Editing a minibinder against an ArsR family regulator

The target is a DNA-binding transcriptional ArsR family regulator from Streptosporangiales.

Target sequence: MSLDPLDPAALRWTFLTHHARVLLEIARDPEVRIREVAADIGVTERTVQTVVNDLRDAGYLTRERIGRRNHYKLNPDLHFRHPAEAGMPVGRLIDMFSGRGRHRSP

Starting binder sequence: PSPAERRELLRELRDARRRRAAIRSFAREMRKNIQKRLDKGPSPEIIRYSRNFEAFISERRRHVRRDMAEARAELAA

Computed backbone of the complex, before any changes:
């Protein structure tokens, strides 16, 4: 059975949201460029910027400009927001993808 | 491999073992949470969520096993 990816009912859940994917890219490279994140995840740069702003507003990261580059710091002790994930800090997700790996990360 | 390459490969193995442990720990906690929801009344939604979660964990474990096998093969070469 093939589900239409644009149908909200067909997407009743996902393994990782765009927010989780952006968080993981930043954990891998705290100086990653928005363009690189967008390419890795397969979304627009505007979407990545929106997701980064959401993560900042929720406290999962801070952003500083150092010279011409953004530098991000994560707050991995903050918990996930979904009820099935209650009580777990987001660092637990990050740890599943830590290091460079030999292939593409998430 | 050169001494520098060997050190890098050993670091990769250490990192992969850490990822493997993180996967096991995350899966254990998630299974507890999923079981709590099942105990309140199984539904097609919870059962599907559990099946898809296990597929996700299985894929993460497969990636780690592949990384470890490749690094070990390079160490042996």
């Amino acid at each position: 059975m093939s589900l239409d990816p644009l149908d909200p009912a067909a997407l009743r859940w996902t393994f990782l949201t765009h927010h989780a994917r952006v968080l993981l890219e930043i954990a891998r490279d705290p100086e990653v460029r928005i363009r690189e994140v967008a390419a890795d995840i397969g979304v627009t740069e505007r979407t990545v910027q929106t997701v980064v702003n959401d993560l900042r507003d929720a406290g999962y990261l801070t952003r500083e400009r150092i010279g011409r580059r953004n530098h991000y710091k994560l707050n991995p002790d903050l918990h996930f927001r979904h009820p099935a994930e209650a009580g777990m800090p987001v660092g637990r997700l990050i740890d599943m993808f830590s290091g460079r790996g030999r292939h593409r990360s998430p | 491999p050169s001494p520098a390459e060997r050190r890098e490969l050993l670091r990769e193995l250490r990192d992969a073992r850490r990822r493997r442990a993180a996967i096991r720990s995350f899966a254990r906690e998630m299974r507890k949470n999923i079981q709590k929801r099942l105990d309140k009344g199984p539904s097609p939604e919870i059962i599907r969520y559990s099946r898809n979660f296990e597929a996700f964990i299985s894929e993460r474990r497969r990636h780690v096993r592949r990384d470890m096998a490749e690094a070990r093969a390079e160490l042996a070469a």

Every structure and binding outcome here comes from computation, and none has been measured.

1. R to M at position 60, within the binder's binding region, is predicted to disfavor binding relative to the starting design, our first baseline. R60 sits on the binder's second helix and rests against target F97. The mutant has no reliable modelled pose, so its contacts can't tell us why methionine, normally a reasonable partner for an aromatic ring, falls short. R60 stays.

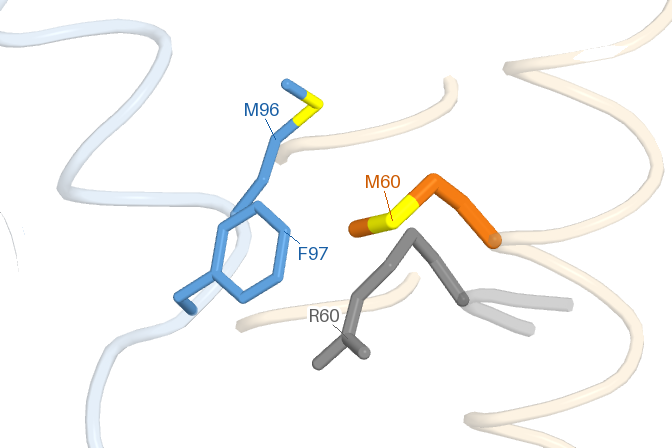
R to M at binder position 60, with the old side chain in gray, the new one in orange, and target M96 and F97 in blue. Throughout, dashed lines are the polar contacts of just the one model drawn; a bond that most other predictions lack is treated as absent in the text.

2. A to G at position 22 vs. the baseline: predicted binding is far weaker. On the binder's first helix, A22 tucks against target D95 and M96, whereas the glycine mutant can't be placed with confidence. Removing the methyl group probably costs both packing and helix stability, since glycine makes a backbone more flexible. A22 stays.

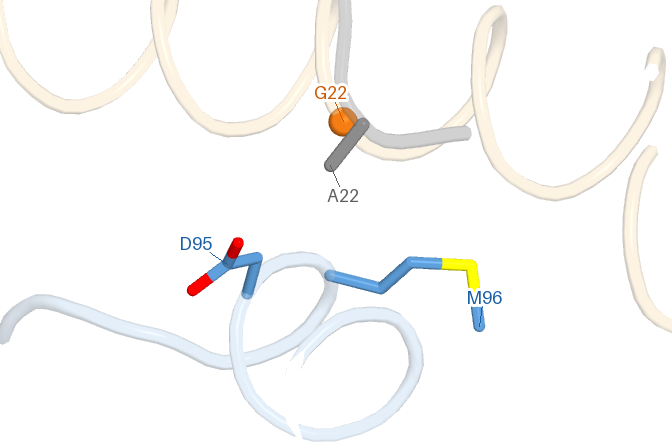
A to G at binder position 22, with target D95 and M96.

3. Let's talk about N to D at position 52. It is predicted to help binding. Binder N52, on the second helix, lies against target W13, while the aspartate only grazes target F15. The edit adds a negative charge with little change in size, but no salt bridge appears, and the contacts don't explain the gain. This mutant becomes the baseline.

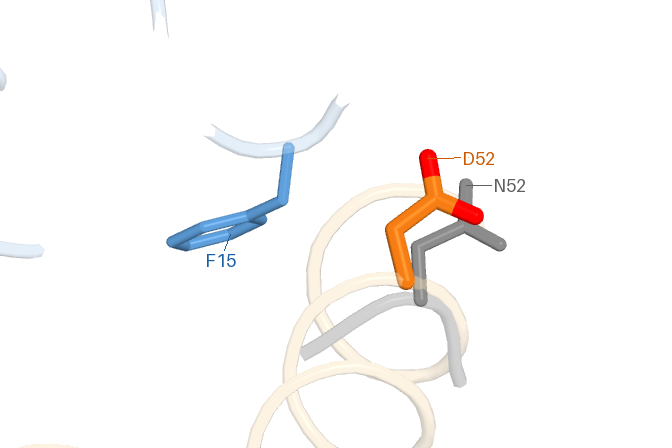
N to D at binder position 52, with target F15 and the old binder laid onto the new pose.

4. F to Q at position 26 seems to diminish predicted affinity sharply. From the first helix, binder F26 nestles among target F80, M88, R92 and M96. With glutamine, no dependable pose emerges. A flexible polar amide is presumably a poor substitute for a flat hydrophobic ring in these largely nonpolar surroundings. The baseline keeps F26.

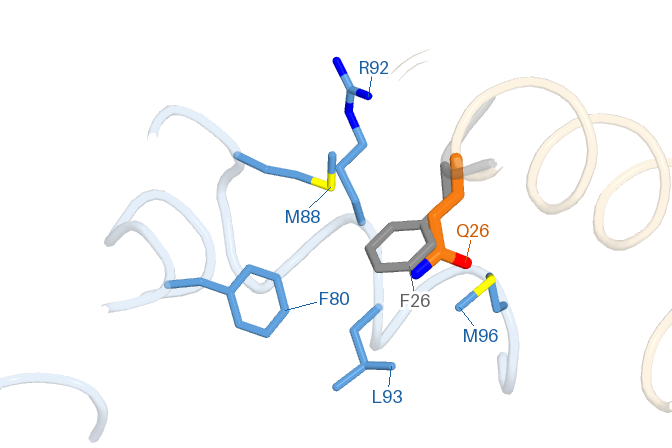
F to Q at binder position 26, laid onto the earlier design's pose, with target F80, M88, R92 and M96.

5. The effect of E to R at position 29 on predicted binding is negative. Binder E29, on the first helix, leans on target M88. Arginine keeps that contact and adds a hydrogen bond to the backbone of target G87, and binder D52 picks up target W13. However, the new positive charge sits near target R92, and repulsion plausibly outweighs those additions. The edit is dropped.

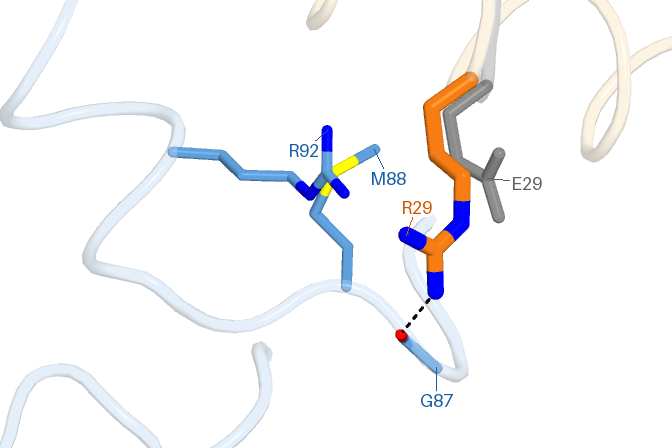
E to R at binder position 29, with target G87, M88 and R92.

6. With R to G at position 66, predicted binding weakens. Binder R66, on the second helix, both hydrogen bonds to target H103 and packs against it. Glycine makes no lasting contact with the target. The cost may come from losing that hold on the target's tail, from loosening the helix, or both. R66 stays.

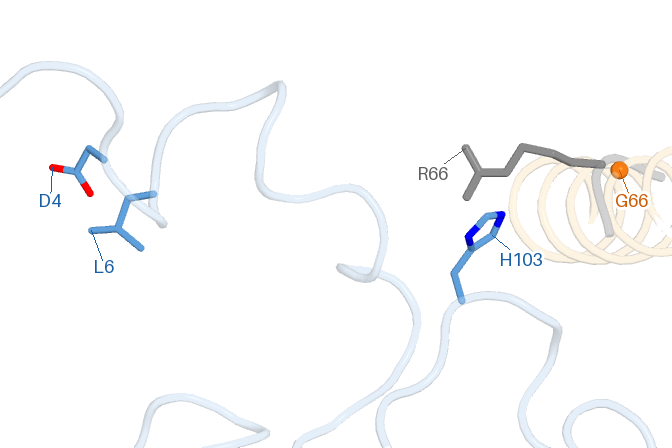
R to G at binder position 66, with target D4, L6 and H103.

7. F to Y at position 26, within the binding region, is predicted to strongly disfavor binding. Binder F26 fits among target F80, M88, R92 and M96, and adding just a hydroxyl leaves the binder's placement uncertain. The site may lack room for that group or a hydrogen bond partner for it. Together with the glutamine mutant, this suggests that polarity is unwelcome here even on an aromatic ring. F26 stays.

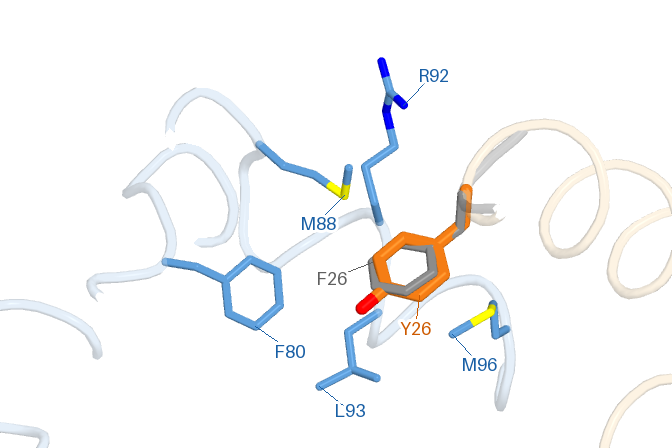
F to Y at binder position 26, laid onto the earlier design's pose, with target F80, M88, R92 and M96.

8. E to D at position 29 vs. the baseline: predicted binding is stronger. The binder's glutamate packs against target M88, while the shorter aspartate forms a salt bridge with target R92. The charge is unchanged, so the benefit likely comes from where the carboxylate sits. That reading also fits the setback with arginine here. D29 joins D52 in the baseline.

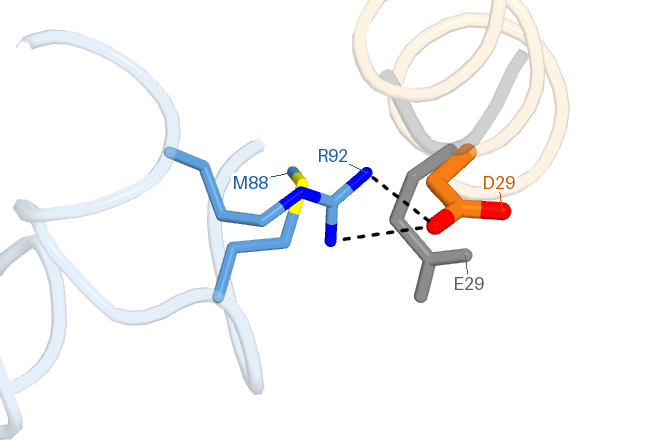
E to D at binder position 29, with target M88 and R92.

9. Let's talk about D to P at position 67. In the prediction, it hurts binding. Binder D67, on the second helix, touches target R102 and hydrogen bonds to its backbone, while proline has no stable target contact. Binder E12 also loses its salt bridge to target R102, and binder R66 lets go of target H103. Proline lacks the backbone NH that a helix uses for hydrogen bonding, so local distortion could explain the wider losses. D67 stays.

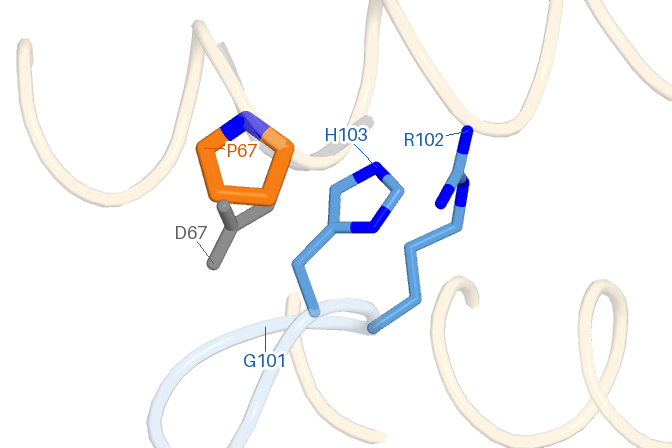
D to P at binder position 67, with target G101, R102 and H103.

10. A to V at position 22 seems to diminish computed affinity. Binder A22 contacts target D95 and M96, but valine keeps only D95. Farther away, binder R19 and D67 lose their hydrogen bonds to the backbones of target S98 and R102, respectively, and binder E70 stops packing against R102. The branched side chain may nudge the helix out of place. With glycine also worse, alanine looks like the size that fits, and it stays.

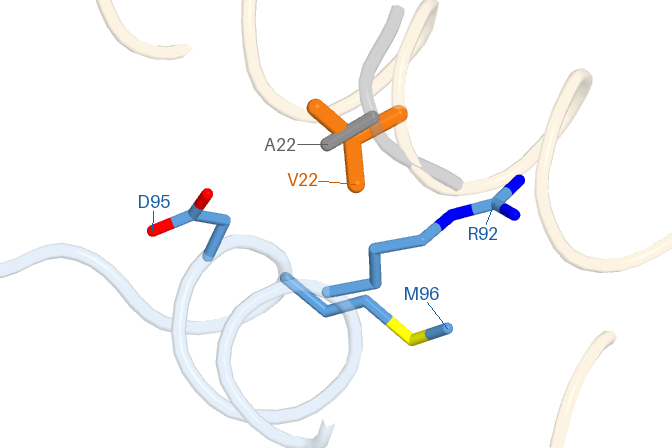
A to V at binder position 22, with target R92, D95 and M96.

11. The effect of R to V at position 60 on modelled binding is negative. Where binder R60 packs against target F97, valine hardly reaches it. Binder R19 shifts its hydrogen bond from the backbone of target S98 to that of M96. Binder E12 loses its salt bridge with target R102, and binder F53 comes off target F15. Short reach may contribute, but the longer methionine also fares worse than arginine, so length is unlikely to be everything. R60 stays.

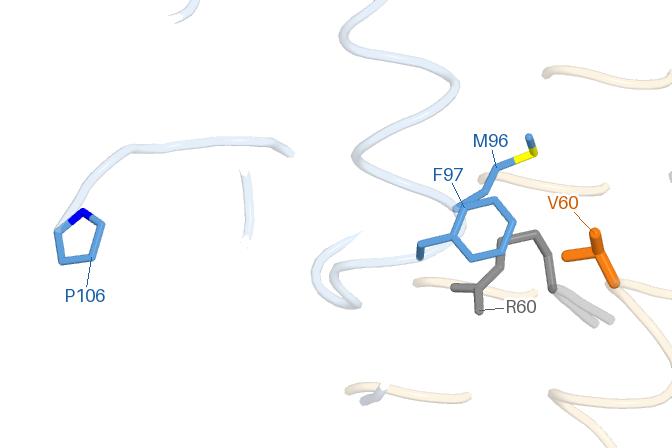
R to V at binder position 60, with target M96, F97 and P106.

12. With D to N at position 52, predicted binding holds about steady. Either side chain only brushes target F15. Binder D29 gains contact with target M88, while binder Y49 and F53 lose theirs with target F15. This edit undoes mutant 3 at no clear cost, so aspartate's earlier advantage is uncertain or depends on the rest of the sequence. The baseline keeps D52.

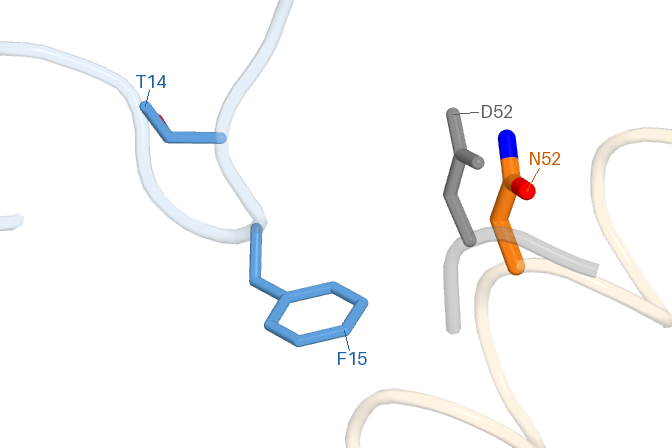
D to N at binder position 52, with target T14 and F15.

13. M to F at position 30, in the binding region of the first helix, is computed to heavily disfavor binding. Both side chains lie against target E85 and M88. Elsewhere, binder D29 gains contact with target M88 and binder Y49 loses target F15. These modest changes don't account for so large a drop, though a rigid ring may fit poorly where methionine can bend. M30 stays.

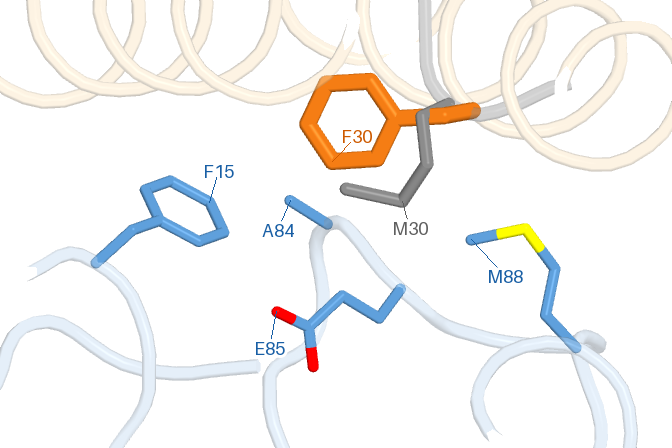
M to F at binder position 30, with target F15, A84, E85 and M88.

14. D to W at position 67 vs. the baseline: expected binding is much weaker. Binder D67's packing and backbone hydrogen bond with target R102 disappear, and tryptophan finds no consistent partner. Binder R66 also loses target H103, and binder E70 no longer packs against target R102. As with proline, the disturbance spreads along the target's tail, suggesting that the small polar aspartate helps it settle against the binder. The edit is dropped.

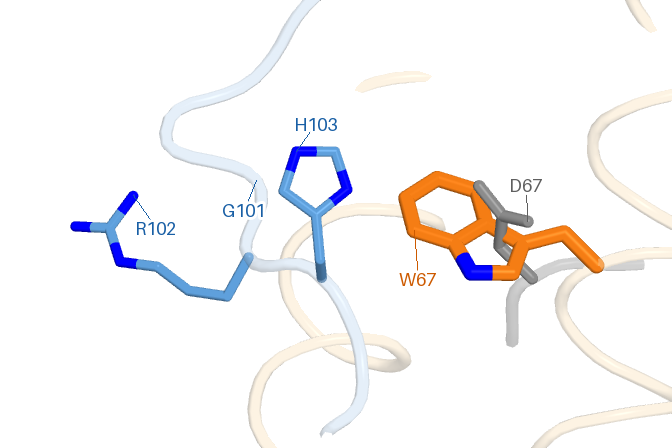
D to W at binder position 67, with target G101, R102 and H103.

15. Let's talk about E to D at position 45. It doesn't appreciably change predicted binding. Binder E45, on the second helix, only skims target H82, and the shorter aspartate has no persistent contact. With the charge preserved and so little contact to lose, the position appears peripheral. The baseline keeps E45.

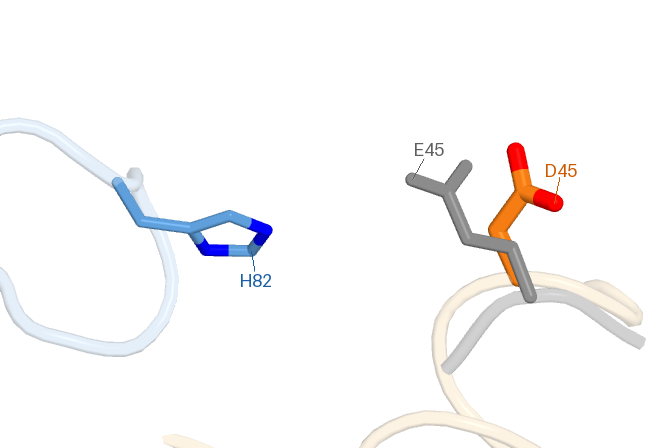
E to D at binder position 45, with target H82.

16. R to L at position 37 seems to enhance predicted affinity. Binder R37, on the first helix, rests on target P83, while leucine covers both P83 and A84. Binder M30 also gains target A84 and binder D29 gains target M88, although binder R66 loses its hydrogen bond to target H103. A compact hydrophobic side chain probably suits this nonpolar stretch of loop better than a charged one. L37 joins D29 and D52 in the baseline.

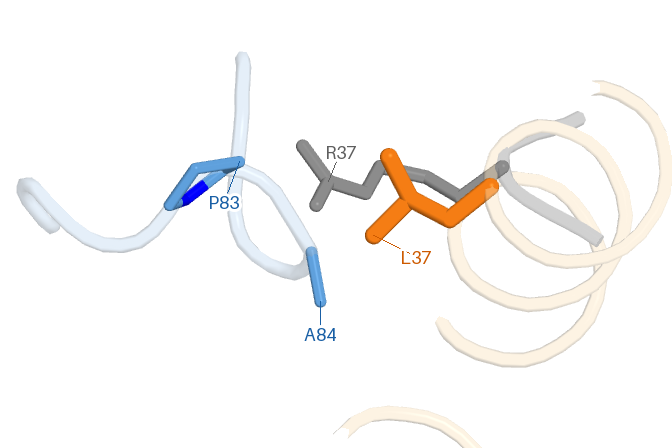
R to L at binder position 37, with target P83 and A84.

17. The effect of N to F at position 33 on predicted binding is strongly negative. Binder N33, on the first helix, sits against target A84 and hydrogen bonds to the backbones of target A84 and A86. The mutant yields no trustworthy pose. A phenyl ring can't make those hydrogen bonds and may also crowd the loop. N33 stays.

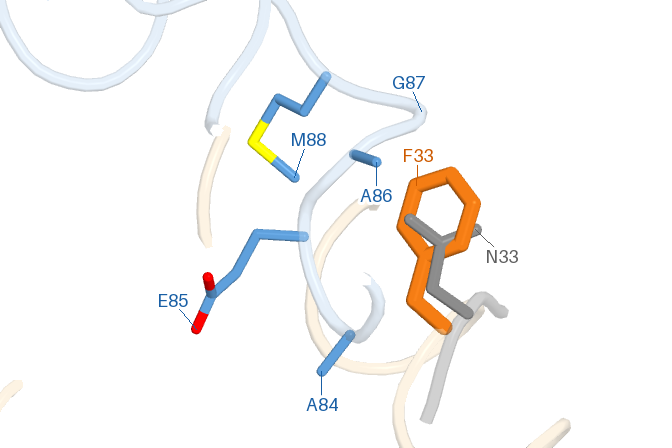
N to F at binder position 33, with target A84, E85, A86, G87 and M88.

18. With R to Y at position 60, modelled binding weakens greatly. Tyrosine keeps arginine's contact with target F97, and it adds packing against target M96 and a hydrogen bond to that residue's backbone. Meanwhile, binder R19 loses both its hydrogen bond and its packing with target S98, and binder E70 stops packing against target H103. The local gains may come at the expense of how the target's tail lies. R60 stays.

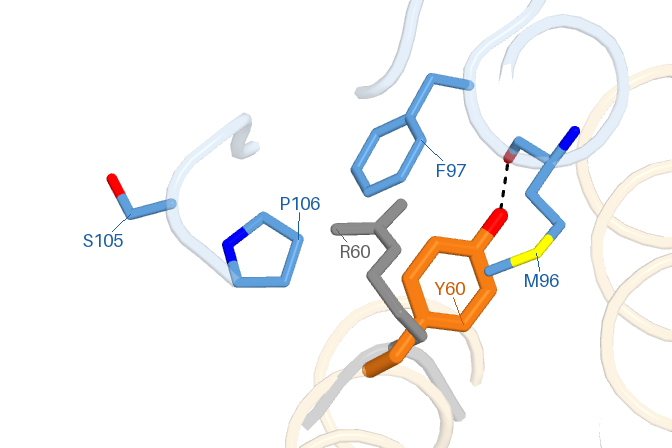
R to Y at binder position 60, with target M96, F97, S105 and P106.

The best design overall is mutant 16, which carries E to D at position 29, R to L at position 37 and N to D at position 52. It is predicted to bind far better than the starting design, and its interface is modelled with confidence.

Final binder sequence: PSPAERRELLRELRDARRRRAAIRSFARDMRKNIQKLLDKGPSPEIIRYSRDFEAFISERRRHVRRDMAEARAELAA

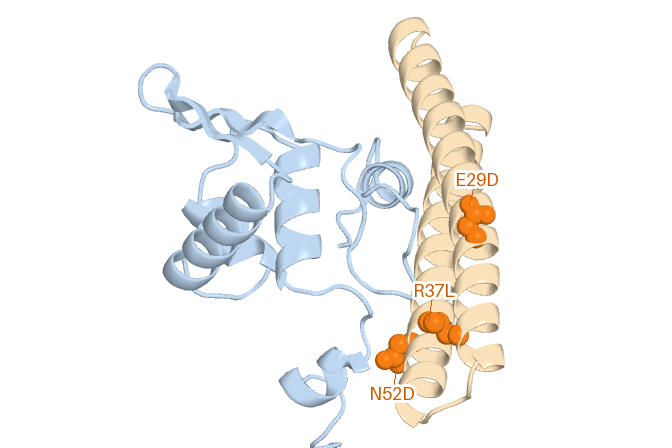
The whole final complex, with the target in pale blue, the binder in pale orange, and the side chains that differ from the start as orange spheres.

So what does this target want from a binder? The predictions favor a closely fitted hydrophobic center. Binder F26 sits among target F80, M88, R92 and M96, with a small alanine at binder position 22 on one side and a flexible methionine at 30 on the other. Binder I23, Y49, F53 and F56 extend the packing across a surface that includes target F15, L16, M96 and F97, though no mutant tests them.

Around that center, the predictions favor a short acid at binder position 29 to pair with target R92, an asparagine at 33 to hydrogen bond to the target's loop backbone, and a leucine at 37 over target P83 and A84. Arginine at binder position 60, beside target F97, is preferred to methionine, valine and tyrosine. The target's tail, around S98, R102 and H103, meets charged binder residues E12, R19, R66, E70 and E74. Aspartate is also favored at binder position 67, although it has no clear target contact in the final model. The case for binder D52 is less firm, and position 45 accepts either acid.

On the binder, the predictions argue against polar groups at 26, positive charge at 29, glycine at 22 or 66, valine at 22, proline at 67, and the aromatic replacements tried at 30, 33, 60 and 67. They also favor judging the whole interface, since an edit can add contacts at its own position and still lower predicted affinity.